# Tuning a nanobody against a BrnT family toxin

The starting design is a 126-residue nanobody (VHH) set against a largely helical patch of a BrnT family toxin. Its residues are numbered sequentially, not by an antibody scheme. All structures and binding changes here are computed predictions, not observations.

Target sequence: MEYEWDEAKRLSNIEKHRVDLLDALLMFESWVFTELDDRFDYGEARFRSTGMVDGVCYVLIHAERDGRKRLISAWRGGRRDQRKYQAGYARRDQSDER

Starting design: QVQLQESGGGLVQAGGSLTLSCAVSGLTSKIKAMGWFRQAPGKEREFVAAIMLIVDFPYYTDSVKGRFTISRDNAKNTVFLQMNSLKPEDTAVYYCAAAKRPRARYIGRPDLYDYWGQGTQVTVSS

Computed backbone of the complex, before any changes:
Amino acid sequence: MEYEWDEAKRLSNIEKHRVDLLDALLMFESWVFTELDDRFDYGEARFRSTGMVDGVCYVLIHAERDGRKRLISAWRGGRRDQRKYQAGYARRDQSDER
Amino acid sequence: QVQLQESGGGLVQAGGSLTLSCAVSGLTSKIKAMGWFRQAPGKEREFVAAIMLIVDFPYYTDSVKGRFTISRDNAKNTVFLQMNSLKPEDTAVYYCAAAKRPRARYIGRPDLYDYWGQGTQVTVSS
């Protein structure tokens, strides 16, 4: 998997959310819960992934561009995010067609 | 487990260049970051450079920015530190280090690195 980001956005994300995009992207080393982010017409498909890195829950907004995952913003997940992740994780090994 | 072997150290005149290499062997699939640290006589070990392997993203301490470059080969078993415009204050033993669970925000903290090489001496004369 190849990643890209805007460096100014990475720095502003640290200032705003106290999260480095490069720490958040480590969630993709394990199972992640991903949803389409279609709240606006961004001119591209955007996704919202929730995942865990060393016991810390992150939410990461990303897009796919030319086979690369573009990192847009990230923050620490709250209780609702954590519950959503845990519910999805519990179902990850089960067939949805049952 | 993981073994790290540095090479490329030596004596060089100020303004010169050296390339350090760190060969990585063993259970390398869990290594997520590689770093270079250095220790001058009478000083604490200090961070020099690191690379987050998943994104090939480099970090540098301020005193080496623009002069040093960290990189790795495509086989992903060797990490390099290209050192240009060397100064006498760069004189130190240089250590390669590897981390299984790095944190980008704390990439320069030696206690986050799980494996260490033996060190290679770099001496920069006036």

The binder's CDR2 makes mostly nonpolar contacts: M52 rests on target L26, I54 on target Y3, L25 and E29, V55 on target Y3, W5 and L25, and F57 on target W5, R10 and L22. Binder K32 (CDR1) forms a salt bridge with target E29, and R101 (CDR3) with target D54. Also in CDR3, A104 lies against target D20 and L22, and both A104 and R105 make backbone hydrogen bonds to target D23.

Each variant is built from, and compared with, the working design, meaning the best so far.

## 1. Positions 54, 57 and 103

Mutating I to F at position 54, F to L at position 57 and R to S at position 103 is predicted to diminish binding sharply. No reliable pose emerges. Enlarging one nonpolar CDR2 contact while shrinking another may spoil the fit, but the mutations cannot be judged separately.

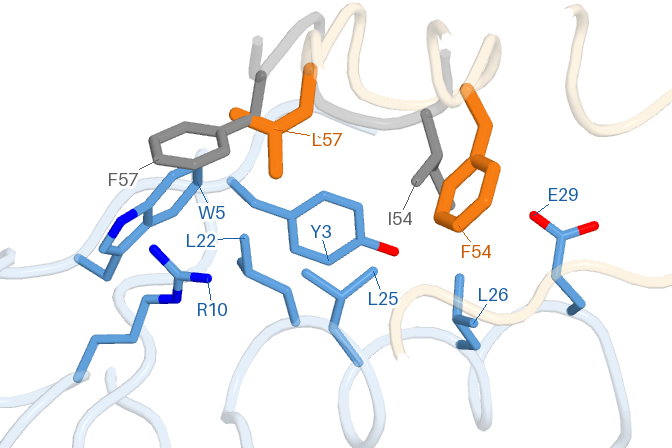
I to F at position 54 and F to L at position 57 (old side chains gray, new orange), with target Y3, W5, R10, L22, L25, L26 and E29 (blue). Here and below, any dashes link polar atoms that lie close in one sampled model; a bond that most other predictions lack is treated as absent in the text.

## 2. Positions 34, 103 and 104

M to I at position 34, R to L at position 103 and A to S at position 104 leave predicted binding about level. Binder position 34 makes no lasting contact, and 103 only grazes the target with either residue. The new serine hydrogen-bonds to target D20 and D23, but packing on target L22 goes, as does binder R105's backbone bond. Gains and losses may cancel.

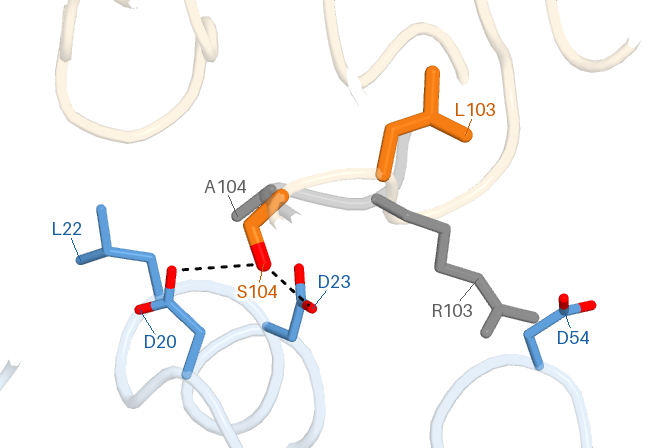
A to S at position 104 and R to L at position 103, with target D20, L22, D23 and D54.

## 3. Position 57

F to Y at position 57 makes little difference to predicted binding. The ring still lies on target W5 and L22, and the tyrosine now hydrogen-bonds to target E7 and R10. Such bonds may only repay the cost of taking polar groups out of water.

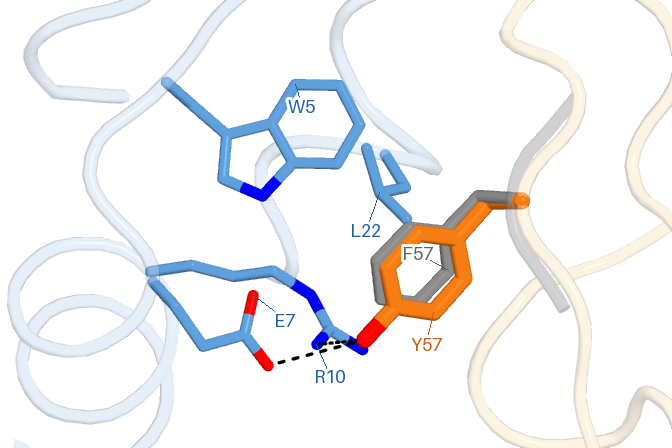
F to Y at position 57, with target W5, E7, R10 and L22.

## 4. Position 57

F to M at position 57 is predicted to diminish binding. The variant cannot be placed with confidence. Methionine is nonpolar but flexible, and probably replaces poorly the flat ring that covers target W5, R10 and L22.

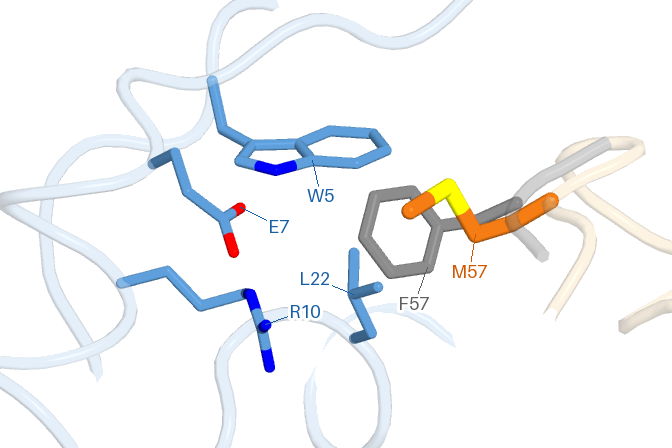
F to M at position 57, with target W5, E7, R10 and L22.

## 5. Position 103

With R to L at position 103 alone, predicted binding holds steady. The arginine only brushes target D23 and D54, while the leucine rests against D54 and binder A104 loses contact with target L22. The charge here seems dispensable.

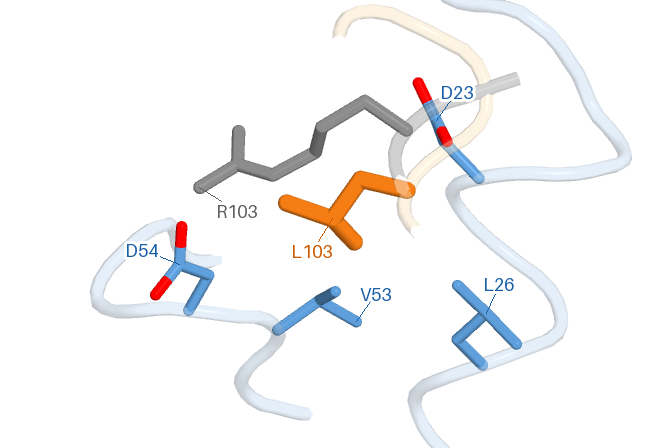
R to L at position 103, with target D23, L26, V53 and D54.

## 6. Position 57

F to V at position 57 is predicted to diminish binding greatly. There is no trustworthy pose, but a short, branched valine is unlikely to span target W5, R10 and L22. With the methionine result, this suggests that nonpolar character alone is insufficient.

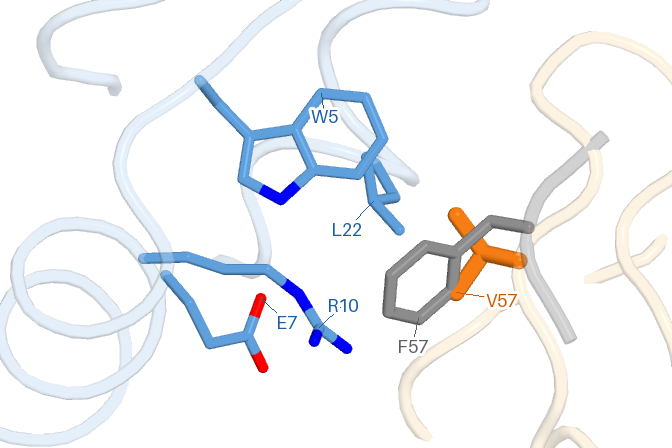
F to V at position 57, with target W5, E7, R10 and L22.

## 7. Positions 53, 101 and 103

Together, L to S at position 53, R to K at position 101 and R to Y at position 103 are predicted to diminish binding. The pose becomes uncertain. Lysine keeps the charge but may not reproduce arginine's salt bridge to target D54. Binder L53, though it has no stable target contact, could support the CDR2 loop.

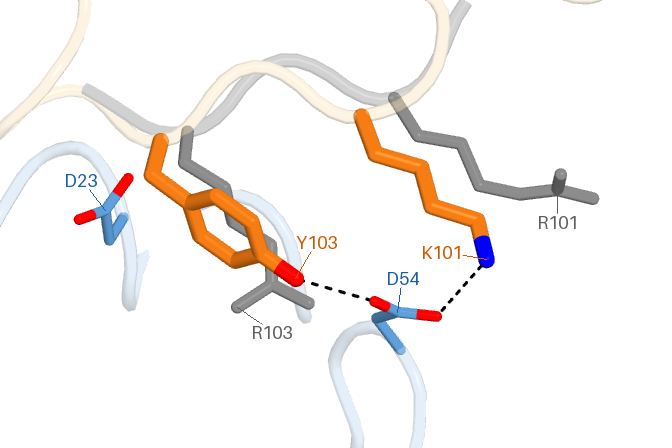
R to Y at position 103 and R to K at position 101, with target D23 and D54.

## 8. Positions 54, 59 and 103

The combination of I to P at position 54, Y to R at position 59 and R to Y at position 103 is predicted to diminish binding severely. No dependable pose results. Binder Y59 and R103 are marginal contacts, so a plausible suspect is proline, which constrains the backbone where isoleucine meets target Y3, L25 and E29.

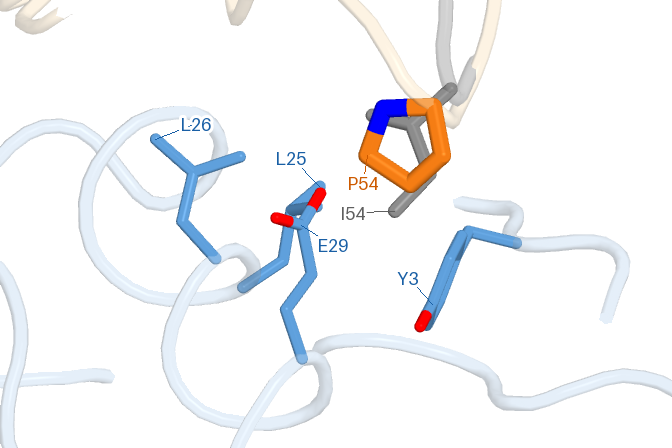
I to P at position 54, with target Y3, L25, L26 and E29.

## 9. Positions 54, 101 and 105

I to D at position 54, R to P at position 101 and R to Y at position 105 are predicted to diminish binding heavily. The variant finds no convincing placement. Aspartate would put a negative charge beside target L25 and the acidic E29, while proline cannot form the salt bridge to target D54. Either could hurt.

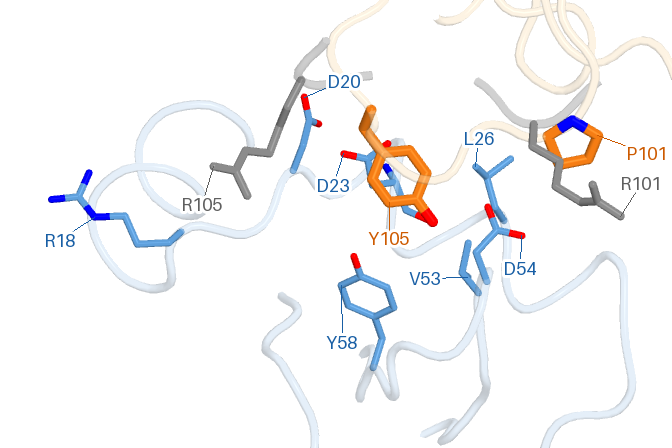
R to Y at position 105 and R to P at position 101, laid onto the earlier design's pose, with target R18, D20, D23, L26, V53, D54 and Y58.

## 10. Positions 57, 101 and 105

Changing F to D at position 57, R to L at position 101 and R to W at position 105 is predicted to diminish binding by a wide margin. The pose is unresolved. The variant gives up both the ring on target W5 and the charge paired with target D54, so no single cause stands out.

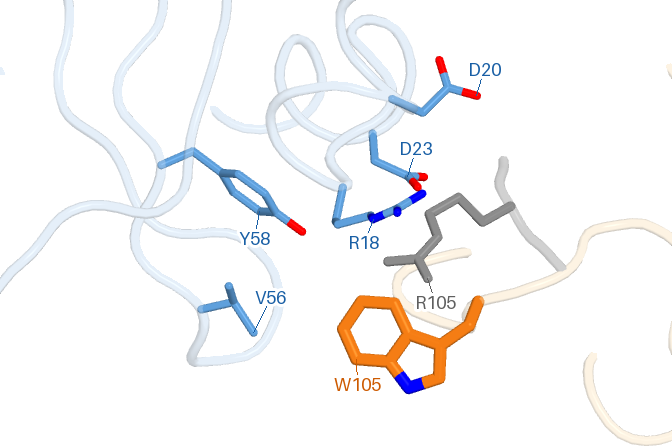
R to W at position 105, laid onto the earlier design's pose, with target R18, D20, D23, V56 and Y58.

## 11. Position 54

I to T at position 54 is predicted to diminish binding. Threonine only skims target Y3, L25 and E29, where isoleucine sits snugly, and binder M52 loses contact with target L26. The smaller, more polar side chain apparently leaves this patch underfilled.

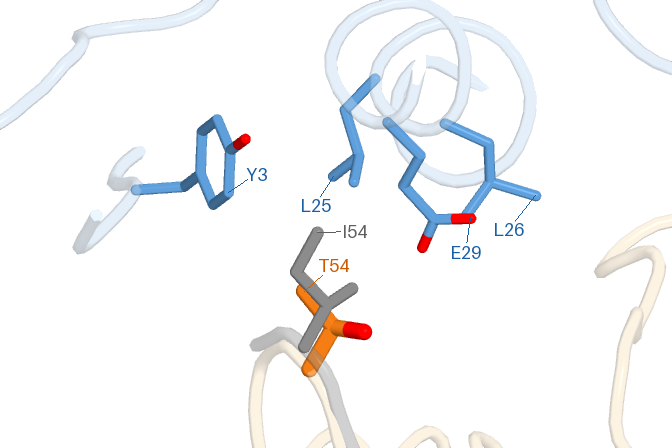
I to T at position 54, with target Y3, L25, L26 and E29.

## 12. Positions 55, 102 and 105

V to L at position 55, P to S at position 102 and R to Y at position 105 are predicted to diminish binding drastically. No credible pose is found. Leucine may crowd valine's site on target Y3, W5 and L25, though either CDR3 mutation could be responsible. The starting design remains the working design.

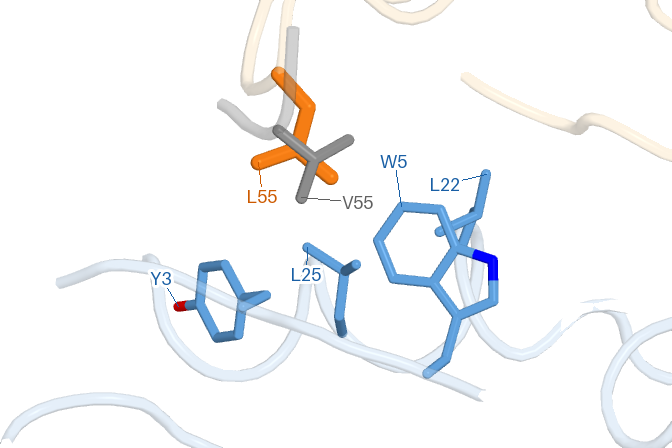
V to L at position 55, with target Y3, W5, L22 and L25.

## 13. Position 102

P to A at position 102 is predicted to boost binding. Proline only grazes target D23 and L26, whereas alanine settles against L26, perhaps because CDR3 is freer to adjust. Binder M52 gains contact with target L22 as A104 loses it, and binder R105 comes near the like-charged target R76. This variant becomes the working design.

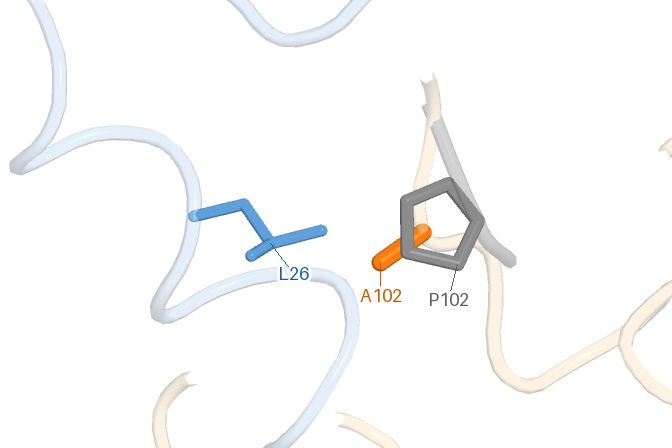
P to A at position 102, with target L26.

## 14. Position 57

On this new background, F to Y at position 57 leaves predicted binding essentially unchanged. Tyrosine keeps the ring's contacts with target W5, R10 and L22 and hydrogen-bonds to target E7 and R10. The ring appears to matter more than the hydroxyl.

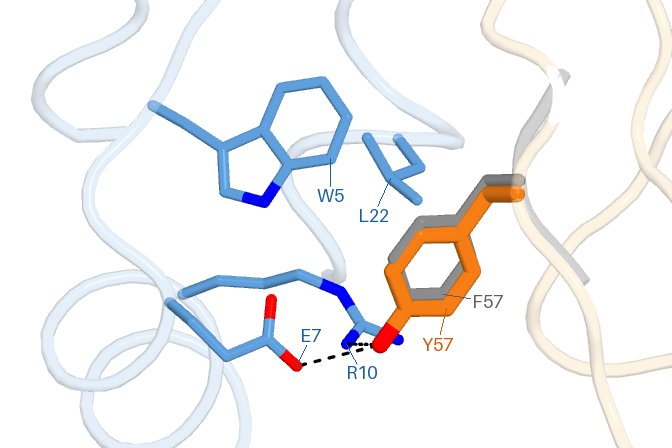
F to Y at position 57, with target W5, E7, R10 and L22.

## 15. Position 103

R to L at position 103 has no appreciable effect on predicted binding. In the working design, this arginine forms salt bridges with target D23 and D54 and also contacts target V53 and Y58. Leucine only rests on D54, but binder R105 picks up a salt bridge to D23 and a hydrogen bond to Y58, which may compensate.

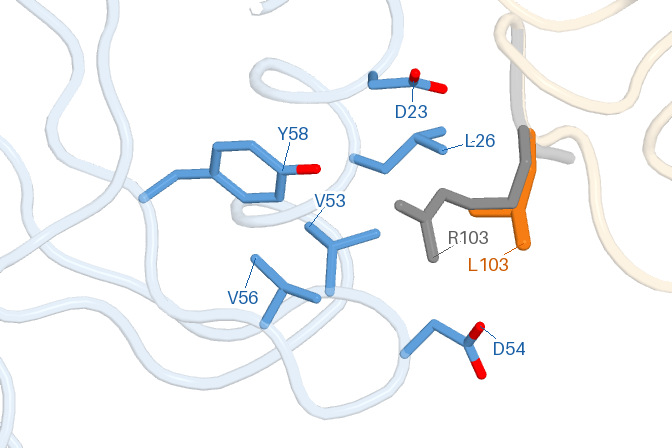
R to L at position 103, with target D23, L26, V53, D54, V56 and Y58.

## 16. Positions 52, 57 and 104

M to L at position 52, F to Y at position 57 and A to S at position 104 are predicted to boost binding. Binder L52 keeps contact with target L22 but leaves L26, which binder I54 takes up. The tyrosine hydrogen-bonds to target E7 and R10, and the serine to target D20 and D23. Binder R105 loses its backbone bond but also its closeness to target R76. Tyrosine alone is neutral, and neither other mutation is isolated, so credit belongs to the set, which is carried forward.

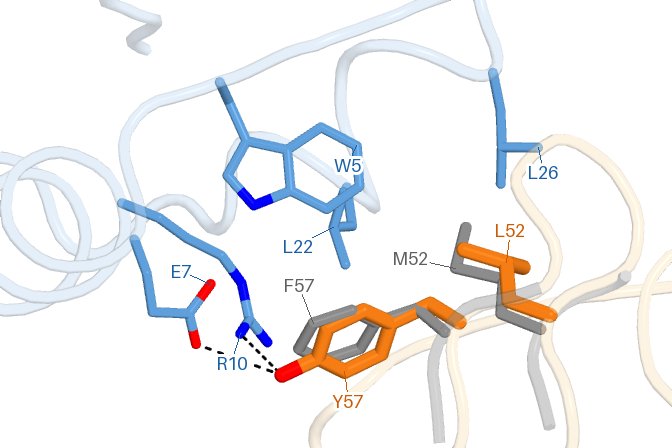
F to Y at position 57 and M to L at position 52, with target W5, E7, R10, L22 and L26.

## What the predictions favor

The best design is variant 16, with L52, Y57, A102 and S104. It is predicted to bind far more strongly than the starting design, and its interface is modelled with moderate confidence.

Final design: QVQLQESGGGLVQAGGSLTLSCAVSGLTSKIKAMGWFRQAPGKEREFVAAILLIVDYPYYTDSVKGRFTISRDNAKNTVFLQMNSLKPEDTAVYYCAAAKRARSRYIGRPDLYDYWGQGTQVTVSS

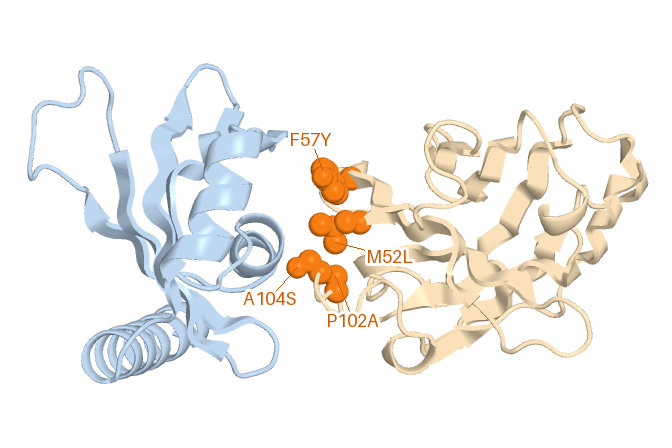
The whole final complex, with the target pale blue, the binder pale orange and side chains that differ from the start as orange spheres.

The predictions favor nonpolar CDR2 side chains over target Y3, W5, L22, L25 and L26: an aromatic F or Y at binder position 57, isoleucine at 54, valine at 55 and, in the best combination, leucine at 52. In CDR3 they favor alanine over proline at 102 and accept serine at 104, facing target D20 and D23. The best design retains K32 against target E29 and R101 against target D54, though neither is tested alone. Binder position 103 takes arginine or leucine about equally well.

They argue against losing the ring at binder position 57 or putting a small polar residue at 54. Replacing binder V55, R101 or R105 calls for caution, since every variant that does so fares worse, although always alongside other mutations.